Side-chain swaps in a nanobody modelled against Burkholderiales acetaldehyde dehydrogenase

The starting design is a 120-residue nanobody that sits with all three CDRs against its target, acetaldehyde dehydrogenase from Burkholderiales. All structures and outcomes here come from computational prediction, and none has been confirmed by experiment. Numbering is sequential along each chain, not by an antibody scheme.

Target sequence: MTSTREAVVATPHALRVIGELQQRHGALMFYQSHGCCDGSTPMCFVQGEMGLNASDVLLGQIGGVPFYASEAQAEYLQATQLVIDVGQGSLGTFSLEDADGLHFKALSRLWPEPEALPEAQPPRG

Starting nanobody: QVKLQQSGGGLVQPGGSLRLSCAASESLSGLKKWGWYRQAPGNQRELVATILSTDVTKYADSVKGRFTISRDNAKNTVYLQMNNLEPGDTAVYYCNLRVLDPGFNEYEYWGQGTQVTVSS

Modelled complex:
């Protein structure tokens, strides 16, 4: 039996907001650009509104929505799990939730129970 | 080299209406966020309204129900319809365009400003 770590996860509140955005806008995508610490802001767009670079990495899915990151951000996150939550207040970004007076936010944490097993999944960037 | 060319504005009596226009000199690729800001003498520039490429809008509380932001993609133009104008709406109005390209570089452009004066 093989266990798989999720590189990105979402809080229950973030999952609810994602579901509401999916109902309003259809298929979505997330993108997080390179940044240090927890200061980076993940952004949510309609799928296809933003092109991806060939070097961008699919980190995983949250709420059924693909979550992409820059190659640099993916390398930074290899030892941690990215947790997506929602804060109150508009940050004035291009992210879809901004119009609802909300903002997605990211927190990196150490893997809760890291386990070294044979890898069957594609390599991460 | 992108220029935002504003038009409209002028002097109007209280209760009157004006429509401001702002056109970009070329079509820009990427996700766009148009905005209108205003600045009265001695005050900080304040947000009036924004509109995203997806037609999601946001308004300052002081203008809700009186002002309407809209856009025409074919003309690369944003509009601000201002109804029931009050003397407190007197200001220089600036249009703003923010663009997010696929590389996540952000670009910001400002129009030259147009005076709106509401006076009896």
């Amino acid at each position: 039996m093989t266990s798989t770590r999720e590189a990105v996860v979402a809080t229950p509140h973030a999952l609810r907001v994602i579901g509401e955005l999916q109902q309003r806008h259809g298929a979505l995508m997330f993108y997080q650009s390179h940044g240090c610490c927890d200061g980076s802001t993940p952004m949510c767009f309609v799928q296809g509104e933003m092109g991806l670079n060939a070097s961008d990495v699919l980190l995983g899915q949250i709420g059924g929505v693909p979550f992409y990151a820059s190659e640099a951000q993916a390398e930074y996150l290899q030892a941690t799990q990215l947790v997506i939550d929602v804060g109150q207040g508009s940050l004035g970004t291009f992210s879809l939730e901004d119009a609802d007076g909300l903002h997605f936010k990211a927190l990196s944490r150490l893997w809760p129970e890291p386990e070294a097993l044979p890898e069957a999944q594609p390599p991460r960037g | 080299q992108v220029k935002l060319q504003q038009s409209g504005g002028g002097l109007v009596q209280p209760g009157g209406s004006l429509r401001l226009s702002c056109a970009a000199s070329e079509s820009l690729s990427g996700l766009k966020k148009w905005g209108w800001y205003r600045q009265a003498p001695g005050n900080q520039r304040e947000l009036v309204a924004t509109i995203l490429s997806t037609d999601v809008t946001k308004y300052a509380d002081s203008v809700k129900g009186r002002f309407t932001i809209s856009r025409d993609n074919a003309k690369n133009t944003v509009y601000l319809q201002m109804n029931n104008l009050e003397p407190g709406d007197t200001a220089v109005y600036y249009c703003n365009l923010r663009v997010l390209d696929p590389g996540f570089n952000e670009y910001e452009y400002w129009g030259q400003g147009t005076q709106v004066t509401v006076s009896s």

Binder Leu31 (CDR1), Leu100 and Phe104 (both CDR3) cover a hydrophobic patch around target Phe45 and Met50. Both leucines also meet target Phe94, as do binder Lys33, Arg98 and Glu106. Lys33 and Arg98 hydrogen-bond to the neighbouring target backbone, Lys33 pairs with target Asp98, and binder Lys58 (CDR2) bonds to target Ser90. Every swap below is in the binder and is made on the current lead, initially this design.

Design 1. Val99→Ala/Leu100→Ile/Pro102→Val is predicted to bind more weakly than the start. Of these CDR3 residues, only Leu100 had substantial contacts, with target Phe45, Met50 and Phe94. The variant cannot be placed reliably, so altered packing and altered loop shape both remain possible causes.

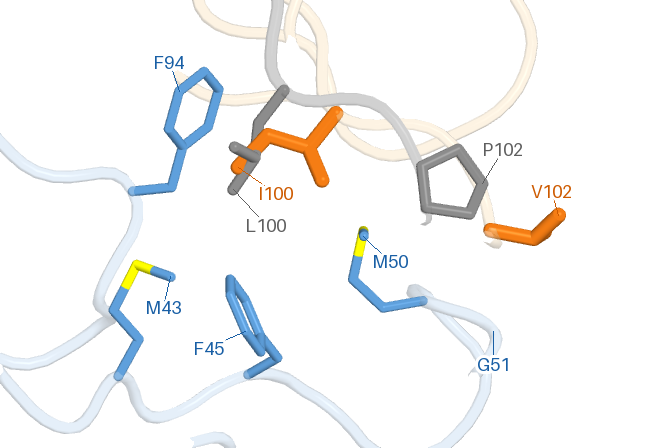
Leu100→Ile and Pro102→Val near target Phe45, Met50 and Phe94, with old side chains gray, new ones orange and target residues blue. Dashes in these pictures mark polar contacts in a single prediction; the text follows the consensus of the predictions, so the two can differ.

Design 2. With Lys32→Tyr/Arg98→Met/Glu106→Gln, predicted binding declines, and no dependable pose emerges. Arg98 and Glu106 lay against target Phe94, which Lys32 only grazed. Methionine cannot reproduce arginine's hydrogen bond to the target Gly92 backbone, a plausible contributor.

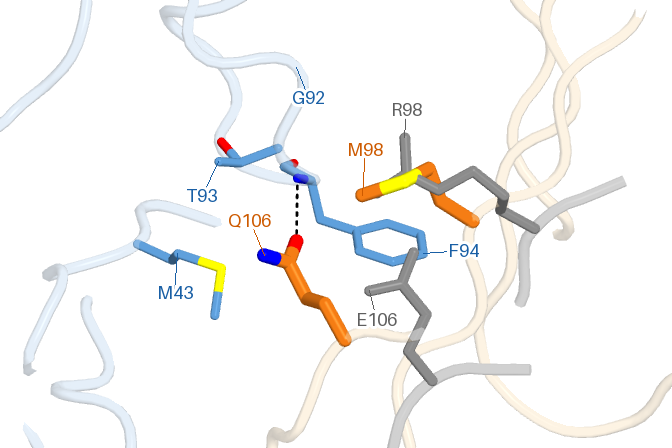
Arg98→Met and Glu106→Gln beside target Gly92, Thr93 and Phe94.

Design 3. Lys33→Asn/Thr54→Met/Phe104→Tyr is predicted to enhance affinity and becomes the current lead. Met54 in CDR2 packs against target Val46 and Glu49, where threonine made little contact. Tyr104 gives up target Met43 but adds a hydrogen bond to the target Gly51 backbone. These gains apparently outweigh the loss of Lys33's polar contacts and the Lys58 bond to target Ser90.

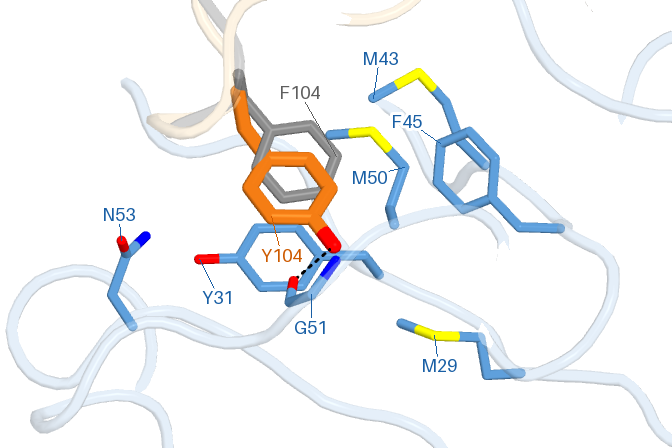
Phe104→Tyr among target Tyr31, Phe45, Met50 and Gly51.

Design 4. The reversion Asn33→Lys is expected to bind more strongly and is carried forward. Asparagine only rested on target Phe94, whereas the longer, charged lysine also reaches the target Thr93 backbone and forms a salt bridge with target Asp98. Binder Lys58 regains target Ser90, and binder Leu52 meets Phe94. The previous gain therefore seems to have come despite Asn33.

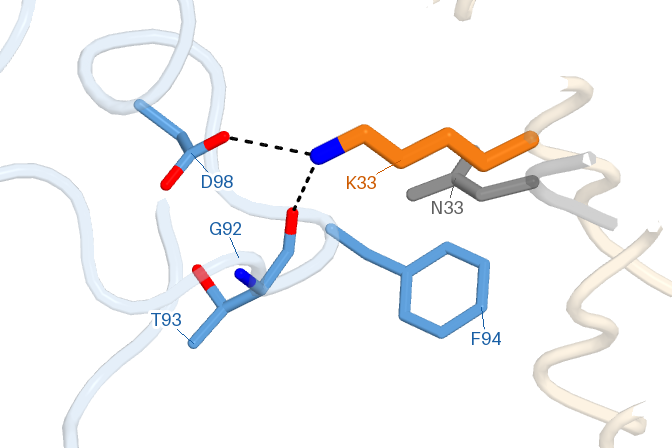
Asn33→Lys near target Thr93, Phe94 and Asp98.

Design 5. Lys32→Thr/Val56→Met/Thr57→Trp brings a large decline in predicted binding. Val56 in CDR2 packed against target Leu96, which methionine merely brushes, while Trp57 finds no lasting partner. Binder Glu106 also leaves target Phe94. The larger CDR2 side chains may fit poorly, although no swap is isolated.

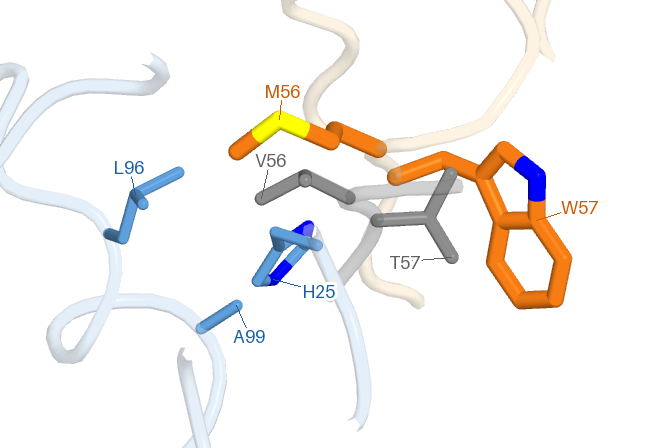
Val56→Met and Thr57→Trp near target His25, Leu96 and Ala99.

Design 6. Leu31→Arg/Thr57→Val/Leu100→Thr is predicted to reduce affinity sharply, and the pose becomes uncertain. Both leucines covered target Phe45, Met50 and Phe94, while Thr57 was peripheral. A charge and a small polar side chain probably suit this hydrophobic surface badly.

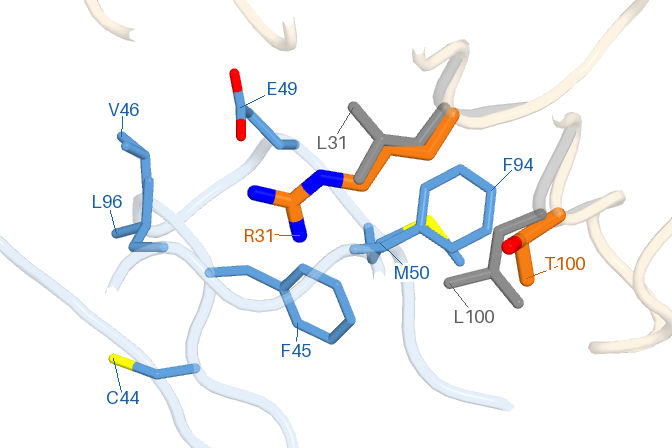
Leu31→Arg and Leu100→Thr, laid onto the earlier design's pose, near target Phe45, Met50 and Phe94.

Design 7. Leu100→Val alone is modelled as binding far more weakly, with no reliable placement. Leucine spanned target Met43, Phe45, Met50 and Phe94. Valine is also hydrophobic but is shorter and branches next to the backbone, suggesting that reach and shape matter here.

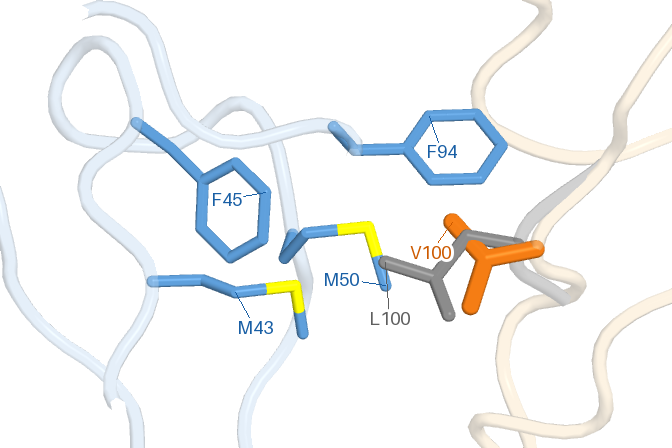
Leu100→Val facing target Met43, Phe45, Met50 and Phe94.

Design 8. For Arg98→His/Leu100→Phe/Pro102→Asp, predicted binding falls steeply, leaving no trustworthy pose. Histidine may be too short to make Arg98's bond to target Gly92, and a rigid ring may not fit where Leu100 did. Pro102 only skimmed target Asn53 but could have shaped the loop.

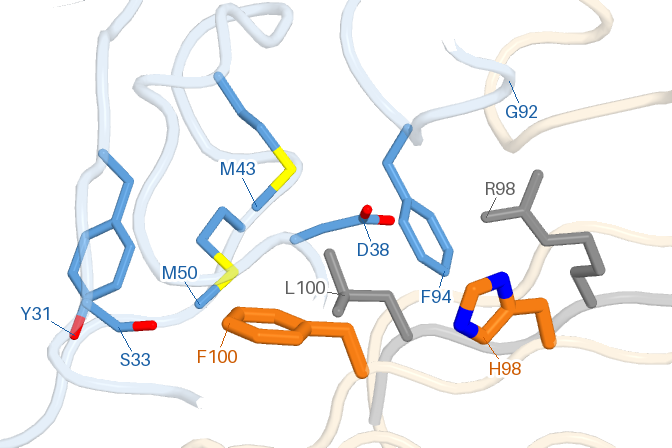
Leu100→Phe and Arg98→His near target Met43, Met50, Gly92 and Phe94.

Design 9. Asp55→Gly/Asp101→Ser/Tyr104→Arg is computed to lower affinity. Arg104 keeps the backbone bond to target Gly51, adds a bond to target Tyr31 and forms a salt bridge with target Asp56. However, Arg104 and Leu100 are now off target Phe45, and binder Leu31 leaves target Met50. The new polar contacts apparently fail to repay the lost packing, though removing the peripheral aspartates may also matter.

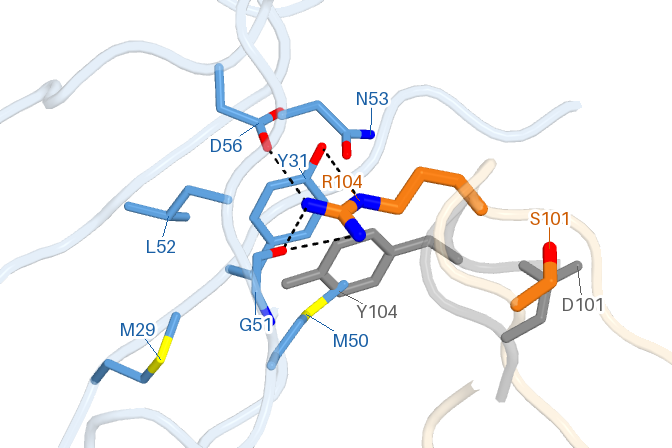
Tyr104→Arg and Asp101→Ser near target Tyr31, Met50, Gly51 and Asp56.

Design 10. Leu52→Phe/Arg98→Lys/Leu100→Phe is expected to bind much more weakly and cannot be positioned with confidence. All the replaced residues met target Phe94. Lysine keeps the charge but lacks arginine's flat guanidinium group, and the added rings may crowd the site.

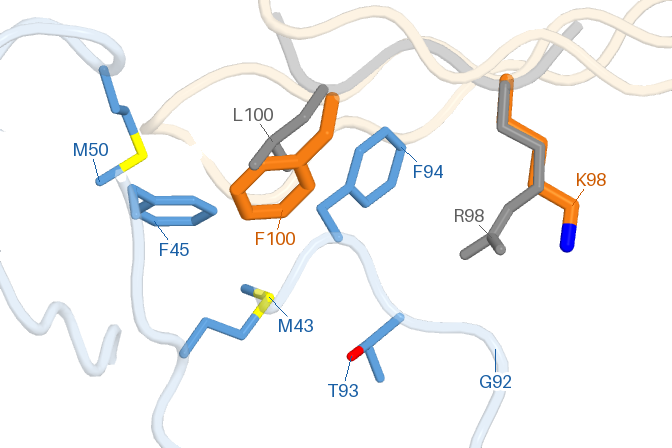
Leu100→Phe and Arg98→Lys near target Phe45, Met50, Gly92 and Phe94.

Design 11. Leu31→Ile causes a large drop in predicted binding and leaves the pose unresolved. Leucine lay across target Phe45, Met50 and Phe94. Because the two residues are isomers, the likely problem is isoleucine's branching near the backbone rather than its size.

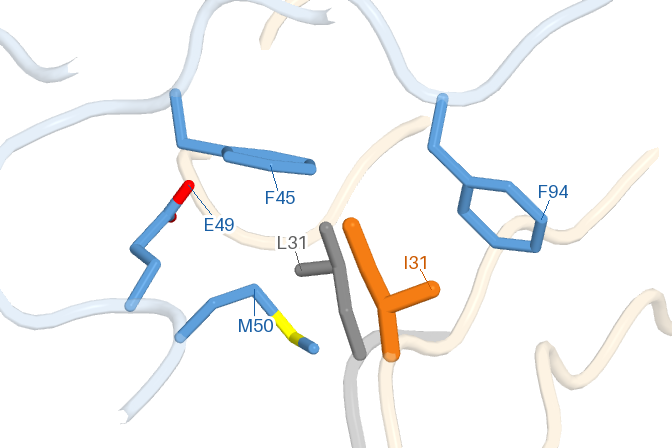
Leu31→Ile, laid onto the earlier design's pose, near target Phe45, Met50 and Phe94.

Design 12. Leu52→Tyr/Val56→Ala/Val99→Tyr is predicted to reduce affinity. Tyr52 trades target Phe94 for target Asp98 and Ala99, hydrogen-bonding to the aspartate. Ala56 no longer reaches target Leu96, binder Lys58 loses target Ser90, and position 99 stays marginal. Again, a new polar contact does not appear to compensate for lost hydrophobic ones.

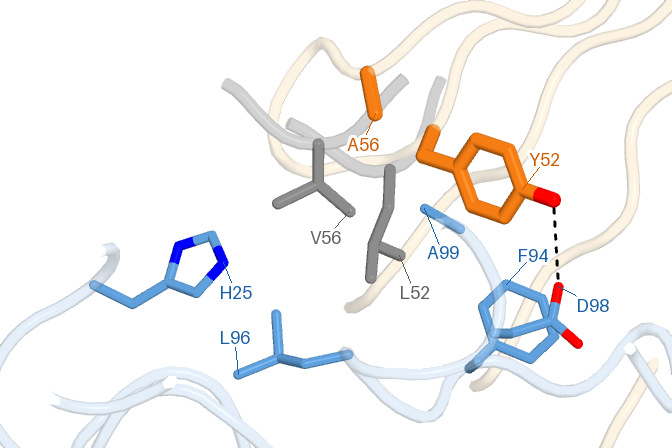
Leu52→Tyr and Val56→Ala near target Phe94, Leu96, Asp98 and Ala99.

Design 13. Asp101→Glu is predicted to bind about as strongly as the current lead and is not retained. Either acid only grazes target Met50. Nearby, binder Pro102 gains target Gly51 and Leu52, while Tyr104 exchanges its backbone partner and leaves target Phe45. These shifts seem to cancel.

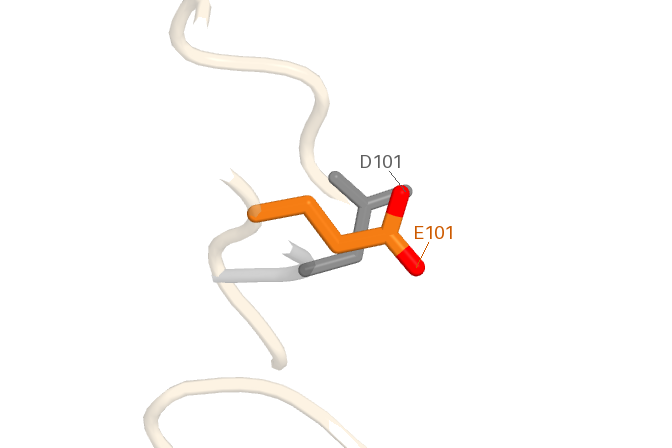
Asp101→Glu, with no target residue close enough to be drawn.

Design 14. With Leu31→Tyr/Met54→Ala/Leu100→Ile, predicted binding improves, giving a new current lead. Binder Tyr31 covers target Phe45, Glu49 and Phe94. Met54 had lost steady contact, whereas Ala54 bonds through its backbone to target Glu49. Ile100 keeps only Phe94, and Tyr104 moves from target Phe45 and Met50 toward target Gln32, Ser33 and Thr41. Binder Lys58 gains a salt bridge with target Asp98. Ile100 also appeared in design 1, so its effect may depend on its neighbours, and no single swap can be credited.

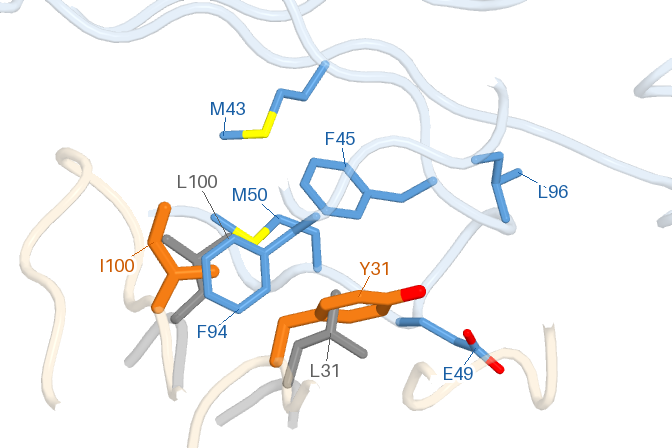
Leu31→Tyr and Leu100→Ile near target Phe45, Glu49, Met50 and Phe94.

Design 15. Ser29→Phe/Lys32→Arg/Tyr104→Gly is modelled as weakening affinity. Neither new CDR1 residue engages the target steadily. Tyr104 hydrogen-bonded to the backbone of target Tyr31 and Thr41 and packed against target Tyr31, Gln32, Ser33, Ser40 and Met43. Glycine retains almost none of this, which probably explains the decline.

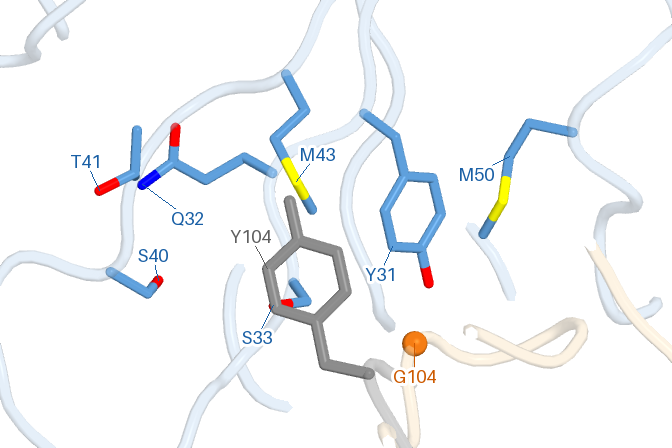
Tyr104→Gly near target Tyr31, Gln32, Ser33, Thr41 and Met43.

Design 16. Ala54→Phe is expected to bind far more weakly, and no convincing pose is found. Alanine's backbone bond to target Glu49 implies a close approach. A rigid ring may obstruct it, although flexible methionine was accommodated in earlier designs.

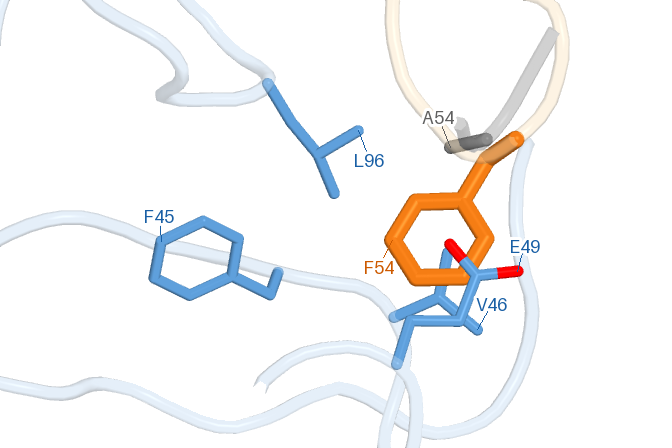
Ala54→Phe, laid onto the earlier design's pose, near target Phe45, Val46 and Glu49.

Design 17. Tyr104→Phe produces a decline in predicted binding. The ring still packs against target Tyr31, Ser33 and Met43 and picks up Met50, but the bonds from position 104 to the target backbone disappear, as does that of binder Gly103. The hydroxyl probably helps anchor this part of CDR3.

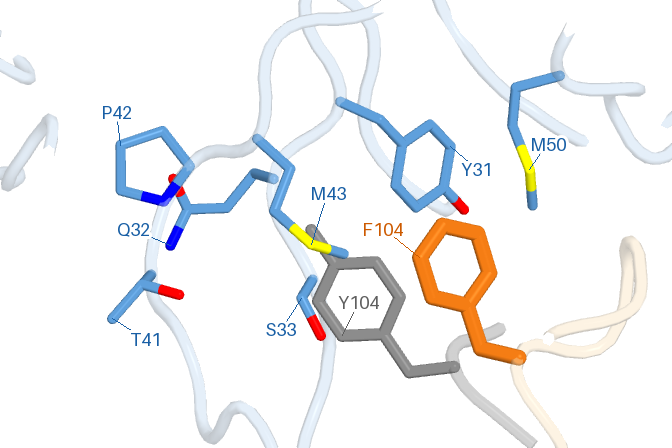
Tyr104→Phe near target Tyr31, Ser33, Thr41 and Met43.

Design 14 is the best overall, with a confidently modelled interface and far stronger predicted binding than the start. Its net changes are Leu31→Tyr/Thr54→Ala/Leu100→Ile/Phe104→Tyr.

Final nanobody: QVKLQQSGGGLVQPGGSLRLSCAASESLSGYKKWGWYRQAPGNQRELVATILSADVTKYADSVKGRFTISRDNAKNTVYLQMNNLEPGDTAVYYCNLRVIDPGYNEYEYWGQGTQVTVSS

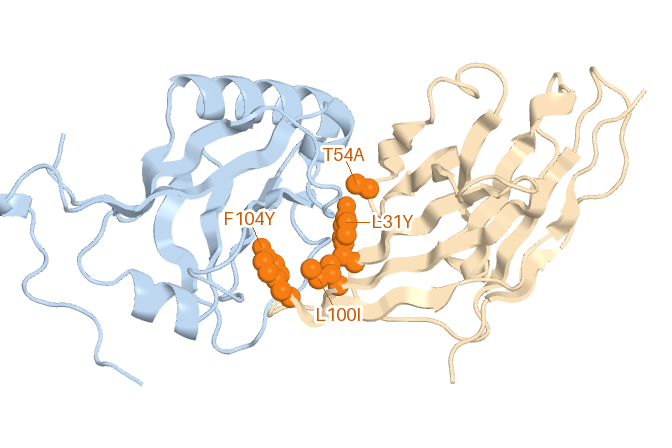
The final complex, with the target pale blue, the binder pale orange and side chains that differ from the start as orange spheres.

The predictions favor a binder that surrounds target Phe94, using positions 31, 33, 52, 98, 100 and 106. Position 31 suits leucine or, alongside Ala54 and Ile100, tyrosine. Position 100 suits leucine, or isoleucine in that same combination. Single swaps support lysine over asparagine at 33, which reaches the target backbone, and tyrosine over phenylalanine at 104, which combines packing with hydrogen bonds. Arg98, Leu52 and Val56 appear worth keeping, though they were changed only alongside other residues, and Lys58 supplies polar contacts to target Ser90 and Asp98. The models disfavor isoleucine at 31, valine at 100, phenylalanine at 54, and combinations that put charge on the hydrophobic patch or trade its packing for polar contacts.